# Editing a minibinder against a fungal ABM domain-containing protein

The starting design was a 92-residue minibinder that laid its first two helices against a mostly helical surface of its target, an ABM domain-containing protein from Dikarya. All structures and binding effects described here were computed, and none has been tested experimentally.

Target sequence: MARKQCTLFVTFYIKPGMIEEWKEAHRPVWAACAAEPECLLFDVFNDPKQPGVFRLLEVWNESREWFETKQLTKPYYETLWAKSKPTWEKEFEIEYFERLGEGCSYREGYLEGGKAMG

Starting binder: SEARSAAASFFLETMFKLGRELGYEEDLLFEVSSDSFMSRIMNGFSGDDSDSEENLREYLRWMVRQLRRVLIRKIGRRAARRFIRELVRLLQ

The two are predicted to dock like this:
Amino acid sequence: MARKQCTLFVTFYIKPGMIEEWKEAHRPVWAACAAEPECLLFDVFNDPKQPGVFRLLEVWNESREWFETKQLTKPYYETLWAKSKPTWEKEFEIEYFERLGEGCSYREGYLEGGKAMG
Amino acid sequence: SEARSAAASFFLETMFKLGRELGYEEDLLFEVSSDSFMSRIMNGFSGDDSDSEENLREYLRWMVRQLRRVLIRKIGRRAARRFIRELVRLLQ
């Protein structure tokens, strides 16, 4: 049986001058995802050499099939896509991974650095 | 909407279940549900947000069209036609 902890990296490519619009469109969904009991890890990263490139790291305590059929179909995504798509330089990308089962660690300071808006 | 969310979830679940019943490997099914396909399903339909029965039928037909396109590329025209025929029957 495949591992249930679906891991994905999502990369967005945003038009210059539209980064704040993109963030405003996504913040409600970032919060909604982070509040889901199945969401084990949710974080958003920006490439300092490419200001319009953002990468999300998500780990869900469910299979990829569950993620695609049950999570991605939730109604709160509908507003997101309508507001987000005009900001895209090109289509976003999703890459799925399995957790290796070793090498994992973190410290409590990780969460403090991730809560700047909050 | 809740109705669109439920329709998309049911459509995708049915697609995965049928694919397994017909003997397709899980890796192939995930190639079908690629990010471009999922993007079209979730954000490419231009119908309004109405929960009318007709709007939901149009959404389902849209999803079937998107899937048919991908399936023809992945498993060929004949197999895609068989898959879509069975899928439409199950969505009734």
């Amino acid at each position: 049986m495949a591992r249930k902890q679906c891991t994905l990296f999502v990369t967005f490519y945003i038009k210059p001058g539209m980064i704040e619009e993109w963030k405003e469109a996504h913040r409600p969904v970032w919060a909604a995802c982070a509040a889901e009991p199945e969401c084990l890890l949710f974080d958003v990263f920006n490439d300092p050499k490419q200001p319009g490139v953002f990468r999300l790291l998500e780990v869900w305590n469910e299979s990829r099939e569950w993620f695609e059929t049950k999570q991605l179909t939730k109604p709160y995504y509908e507003t997101l896509w309508a507001k987000s798509k005009p900001t895209w330089e090109k289509e976003f990308e999703i890459e799925y991974f399995e957790r290796l089962g070793e090498g994992c660690s973190y410290r409590e300071g990780y969460l403090e650095g991730g809560k700047a808006m909050g | 909407s809740e109705a669109r969310s439920a329709a998309a979830s049911f459509f995708l679940e049915t697609m995965f279940k049928l694919g397994r019943e017909l003997g397709y490997e899980e890796d192939l099914l995930f190639e079908v549900s690629s990010d471009s396909f999922m993007s079209r399903i979730m954000n490419g339909f231009s119908g309004d947000d109405s929960d009318s029965e007709e709007n939901l039928r149009e959404y389902l037909r849209w999803m079937v069209r998107q899937l048919r396109r991908v399936l023809i590329r992945k498993i060929g025209r004949r197999a895609a036609r068989r898959f879509i025929r069975e899928l439409v029957r199950l969505l009734q």

Along binder helix 1, S5, A8, S9, L12, E13 and F16 followed the target surface from P75 past T73, K70 and T69 to E65. Binder E13 formed a salt bridge with target K70, and binder R20 formed one with target E65. On helix 2, F30 lay against target R64 and E65, and S33 hydrogen-bonded to target E68. Farther along that helix, D35, M38, M42 and N43 reached a patch that included target L72, T73, W81 and I94.

1. The binder edits S33A and F37N together made the modelled interaction stronger, and this variant became the template, the design on which further edits were made. Position 33 traded its hydrogen bond to target E68 for packing. F37 had lacked a steady partner, whereas N37 hydrogen-bonded to both the backbone and side chain of target E68 and touched target L72. The pose shifted, bringing binder M38 onto target F92, moving M42 from target T73 to W88, and taking D35 off target I94. The new bonds may have favored this seating, but neither edit can be credited alone.

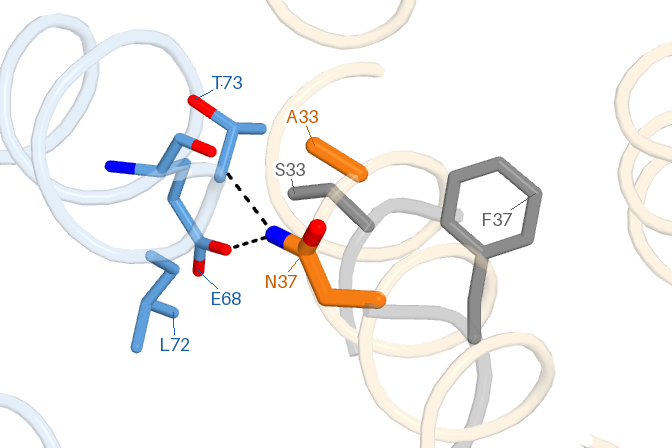
S33A and F37N near target E68, L72 and T73, with the old binder laid onto the new pose, old side chains in gray, new ones in orange and target residues in blue. Dashes in these pictures mark polar contacts in a single prediction; the description keeps to bonds found in a majority of the models.

2. I41P gave a much weaker predicted interaction. The isoleucine, in helix 2, had rested against target W81, which proline hardly reached. Binder N37 also lost its hold on target E68 and L72, and new contacts, including a salt bridge from binder R40 to target E91, did not compensate. Proline lacks the amide hydrogen that a helix needs, so it probably disturbed the neighboring turn as well.

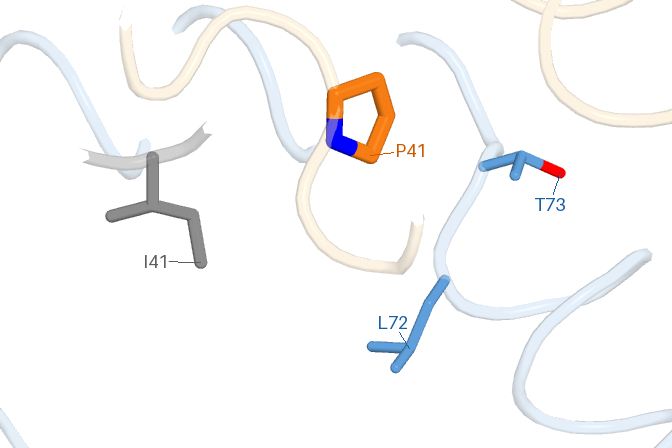
I41P with target L72 and T73, the old binder superimposed on the new pose.

3. With D35A, the design was expected to be a stronger binder, and the edit was kept. Neither side chain had a steady contact with the target. Elsewhere, the backbone of binder I41 gained a hydrogen bond to target K85, while N37 stopped packing against target L72. Alanine suits a helix better than aspartate does, so the benefit may have come indirectly from a steadier helix 2.

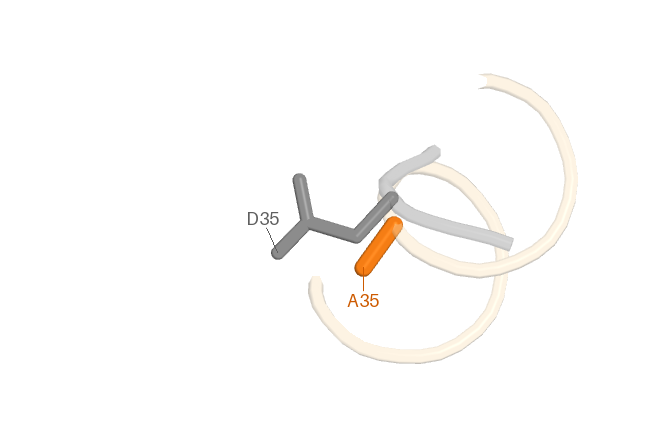
D35A, with no target residue near enough to be drawn.

4. S5T weakened the modelled interaction. Threonine preserved the serine's hydrogen bond to the backbone of target T73 and its contact with target P75, and added packing against target T73 and K74. These contacts do not explain the loss, although a beta-branched side chain may sit less comfortably at this end of helix 1.

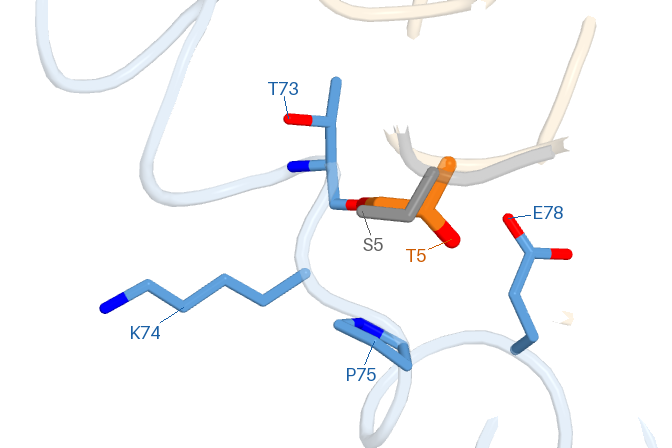
S5T beside target T73, K74, P75 and E78.

5. The variant carrying L12V and E13M was expected to be a much weaker binder. In the template, both helix 1 residues lay against target T69, and E13 paired with target K70. The variant could not be placed reliably on the target, so its contacts are unknown. Shortening the leucine, removing the charge or both could have undermined the middle of this helix's contact face.

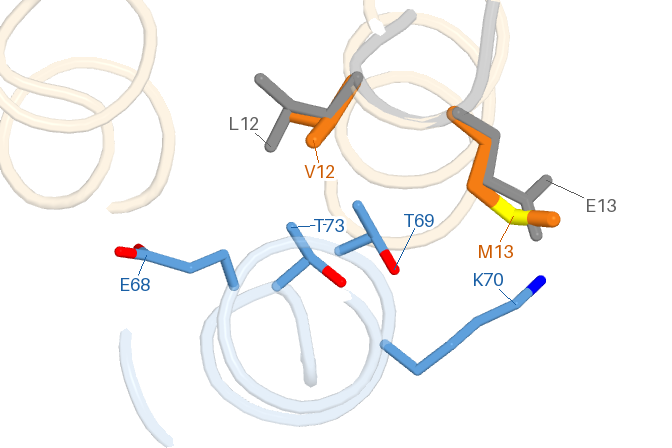
L12V and E13M overlaid on the earlier design's pose, near target E68, T69, K70 and T73.

6. F30L strengthened the modelled interaction and was carried into the template. Like phenylalanine, leucine lay against target R64 and E65. Its backbone also recovered a hydrogen bond to target R64 seen in the starting design, and binder A33 regained contact with target E68. The smaller side chain may have let helix 2 settle closer while still covering the aliphatic stems of the two charged residues.

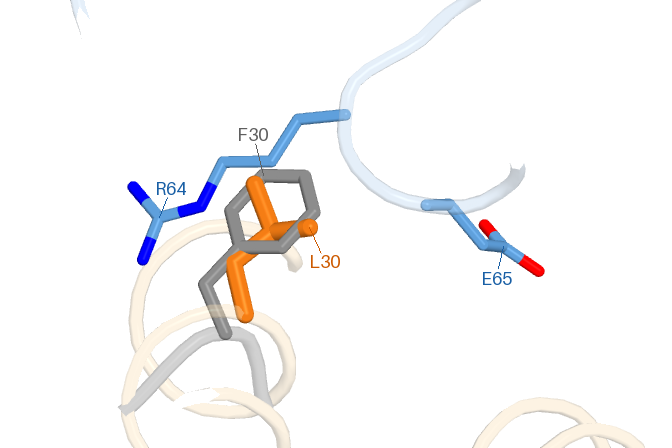
F30L beside target R64 and E65.

7. Combining S1H with M38I made predicted binding much weaker. Histidine packed against target P75 and E78, which serine had only grazed, but isoleucine lost the methionine's contacts with target E91 and F92. Helix 2 also gave up A33's packing on target E68, N37's bond to that residue's backbone and I41's bond to target K85. The pattern suggests that a short, branched residue fitted poorly at 38, though the edits were not tested apart.

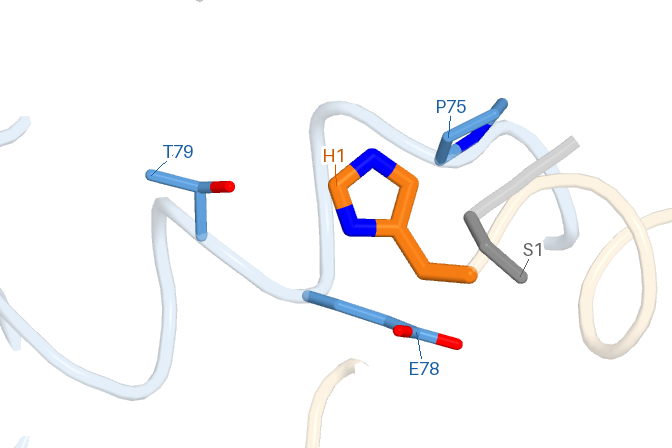
S1H near target P75, E78 and T79.

8. After F16Y and R40H, the modelled interaction was far weaker. Binder F16 had spanned target E65 and T69, whereas tyrosine touched only the former, and the nearby salt bridge from binder R20 to target E65 disappeared. Position 40 made only marginal contact before and after. The added hydroxyl may have upset the arrangement around target E65, but an effect of the histidine cannot be excluded.

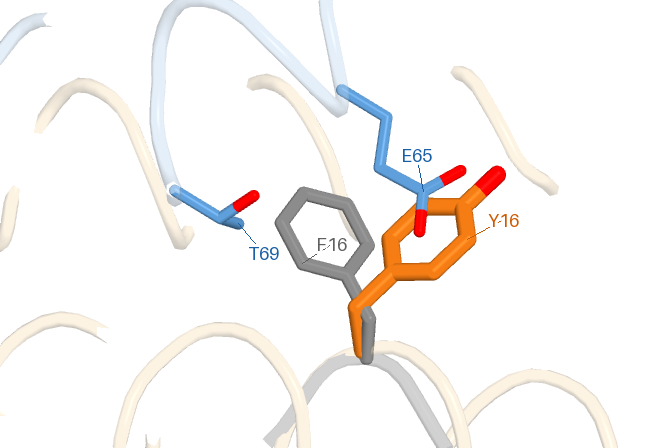
F16Y beside target E65 and T69.

9. L30Q with E31F produced a design expected to bind much more weakly. In the template, L30 covered target R64 and E65, and E31 formed a salt bridge with target R64. No dependable binding pose emerged for the variant. The pair put a polar group at a packing position and an aromatic ring in place of a complementary charge, and either could have been costly.

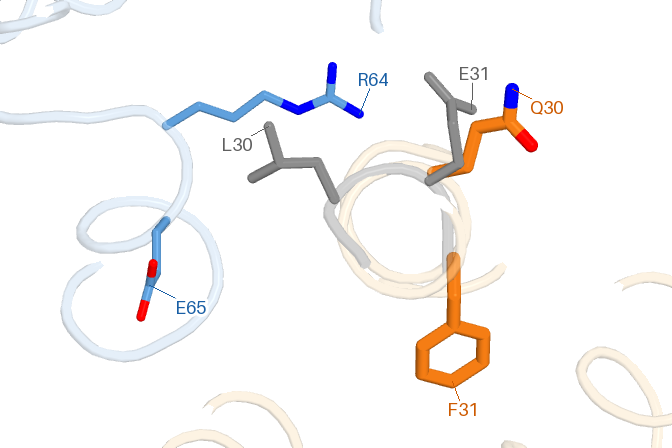
L30Q and E31F overlaid on the earlier design's pose, with target R64 and E65.

10. R20M led to weaker predicted binding. The arginine's salt bridge with target E65 was lost, methionine found no steady partner, and binder F16 slipped off target T69. Methionine offers a long side chain without a charge, which suggests that the charge mattered here.

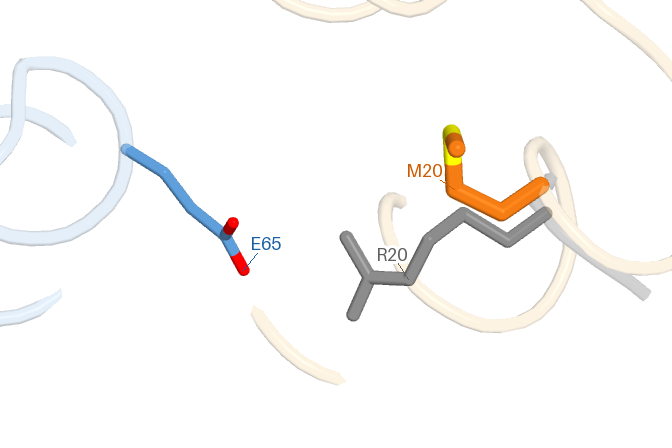
R20M near target E65.

11. M42N left the modelled interaction about the same, so the template kept methionine. The backbone hydrogen bond to target K85 survived, as did packing against target E91. Asparagine gave up contact with target W88 but hydrogen-bonded to target E91, and binder M38 reached target I94. The gains and the loss apparently balanced.

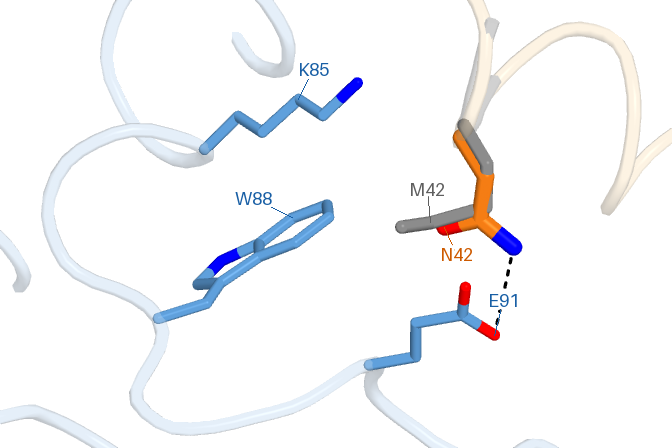
M42N among target K85, W88 and E91.

12. M38Y made little difference to predicted binding and was not adopted. Methionine had packed against target E91 and F92. Tyrosine hydrogen-bonded to target E91 and to the backbone of target F92 while still lying against the latter, which binder M42 now touched too. The position seemed able to accept different chemistry, provided the side chain reached this target loop.

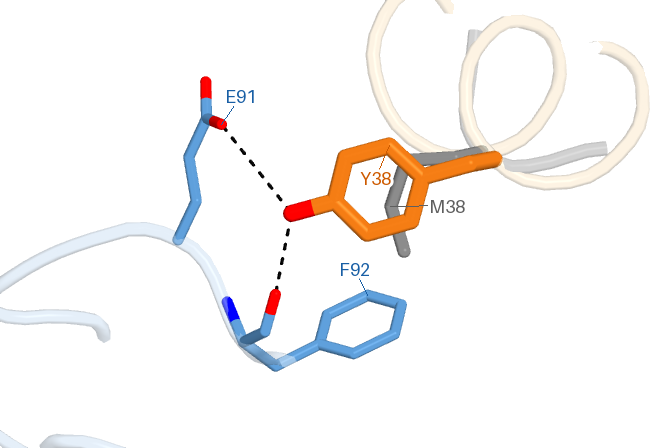
M38Y beside target E91 and F92.

13. The R4L variant was expected to bind about as well as the template, which stayed as it was. Arginine had only brushed target E78, and leucine made no lasting contact. Despite the opposite charges, there was probably little interaction to lose.

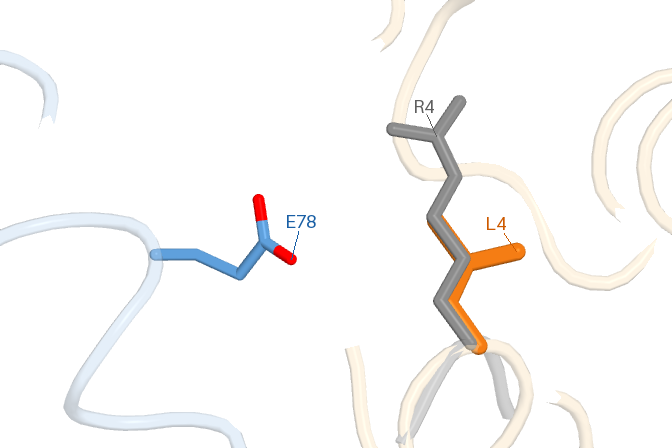
R4L near target E78.

14. With F16N, the modelled interaction got weaker. Asparagine made a hydrogen bond to target E65 in place of the ring's packing across target E65 and T69. On helix 2, L30 lost its backbone bond to target R64 and A33 left target E68. The polar contact was apparently a poor substitute for a broad nonpolar face that may have helped seat both helices.

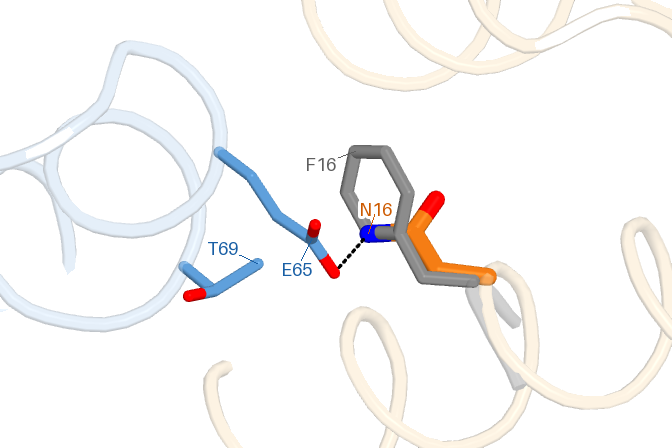
F16N beside target E65 and T69.

15. D27L and I41K together weakened predicted binding greatly. Binder D27 had no steady partner, while I41 nestled against target W81 and F92 and bonded through its backbone to target K85. The variant's position on the target was uncertain. Placing a charge between aromatic rings and close to another lysine is a plausible cause, although D27L may have contributed.

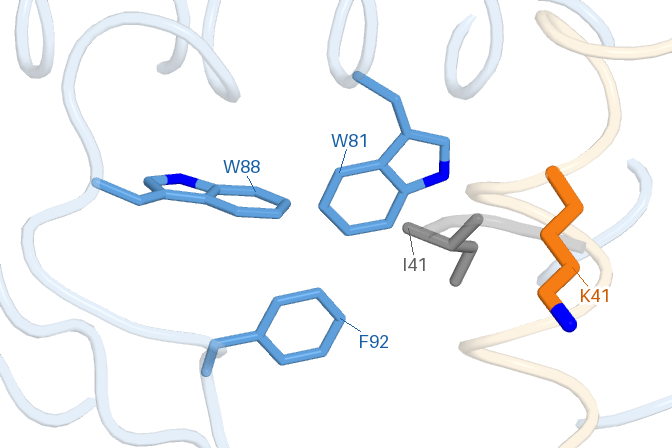
I41K with target W81, W88 and F92.

16. R20Q was expected to give a weaker binder. Glutamine scarcely reached target E65, the arginine's salt-bridge partner. A neutral polar residue had now fallen short just as methionine had, supporting the inference that this site favors a long, positively charged side chain.

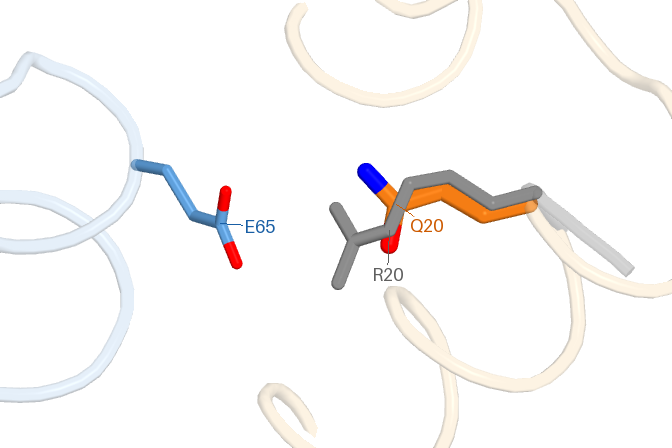
R20Q near target E65.

17. A33S and G44S left predicted binding essentially unchanged, and neither was retained. Serine at 33 replaced packing against target E68 with a hydrogen bond, and the backbone of binder S34 also bonded to that glutamate. In the loop after helix 2, S44 hydrogen-bonded to target K85, which glycine had only skimmed. Such bonds compete with water, which may be why they brought no net gain.

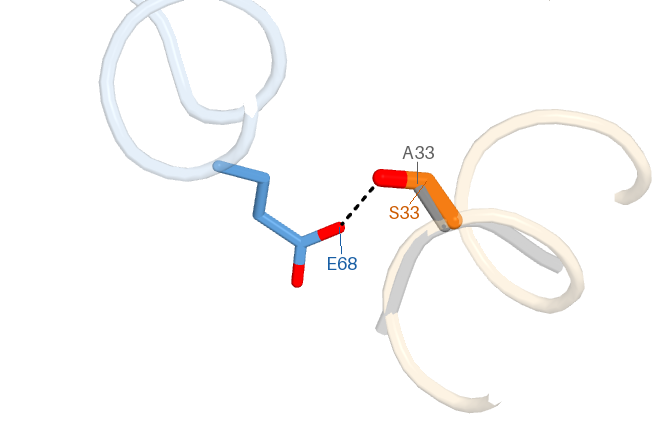
A33S beside target E68.

18. Pairing S1L with R20H made the modelled interaction weaker. Leucine packed against target E78 where serine had made only glancing contact, but histidine hardly touched target E65 and the salt bridge was gone. Histidine is shorter than arginine and mostly neutral, so the result fits the other edits at 20, though the share due to S1L is unknown.

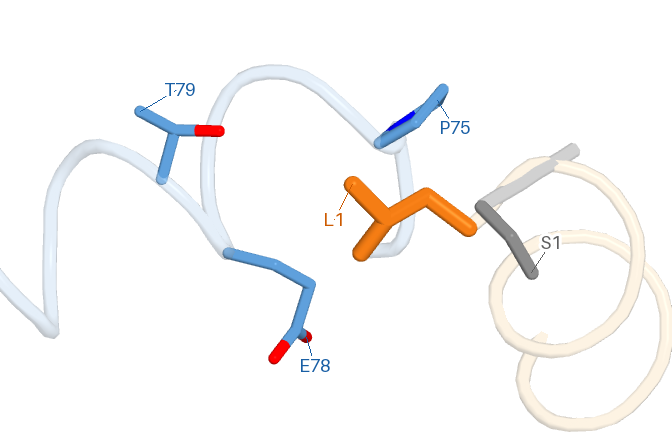
S1L near target P75, E78 and T79.

19. S9L yielded a design expected to be a far weaker binder. The serine had hydrogen-bonded to target K70 and to the backbone of target T69, and with leucine no trustworthy pose was found. A leucine side chain can make neither bond and was probably too bulky for a spot so close to the target's main chain.

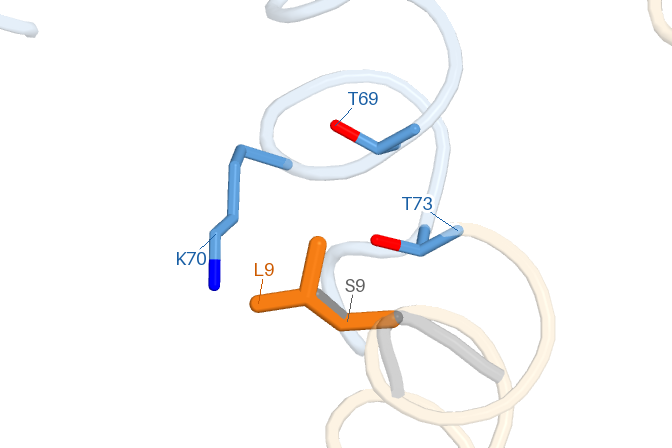
S9L overlaid on the earlier design's pose, near target T69, K70 and T73.

The best design was variant 6, which carried F30L, S33A, D35A and F37N, all in helix 2. Its interface was modelled with confidence, and it was predicted to bind much more strongly than the starting design.

Final binder: SEARSAAASFFLETMFKLGRELGYEEDLLLEVASASNMSRIMNGFSGDDSDSEENLREYLRWMVRQLRRVLIRKIGRRAARRFIRELVRLLQ

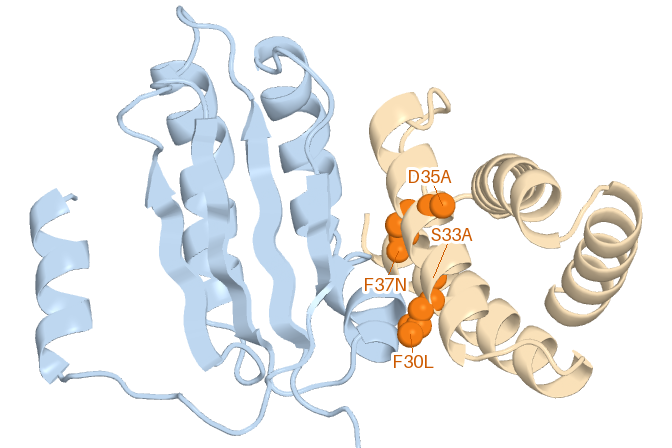
The whole final complex, with the target in pale blue, the binder in pale orange and the side chains that differ from the start as orange spheres.

Against this target, the predictions favor two binder helices that share the stretch from target R64 to P75, with the second extending to the aromatic patch of target W81, W88 and F92. On helix 1, they favor serines at 5 and 9 to bond to the target backbone, and leucine at 12 and phenylalanine at 16 to cover target T69. Complementary charges complete that face, with glutamate at 13 for target K70 and arginine at 20 for target E65.

On helix 2, the favored arrangement has leucine at 30 and glutamate at 31 around target R64, a small residue at 33 and alanine at 35. Serine at 34 and asparagine at 37 hydrogen-bond to target E68, methionine or tyrosine at 38 reaches target E91 and F92, and isoleucine at 41 meets the aromatic patch. The preferences at binder positions 12, 13, 31, 33 and 37 rest on paired edits, and 34 was never varied. Positions 4 and 42 tolerated the replacements tried.

The models argue against enlarging the serines at 5 and 9, neutralizing the salt bridges, making positions 16, 30 or 41 more polar, or putting proline into helix 2. Extra contacts alone did not reliably strengthen predicted binding, and the gains appeared to come from how well helix 2 was seated.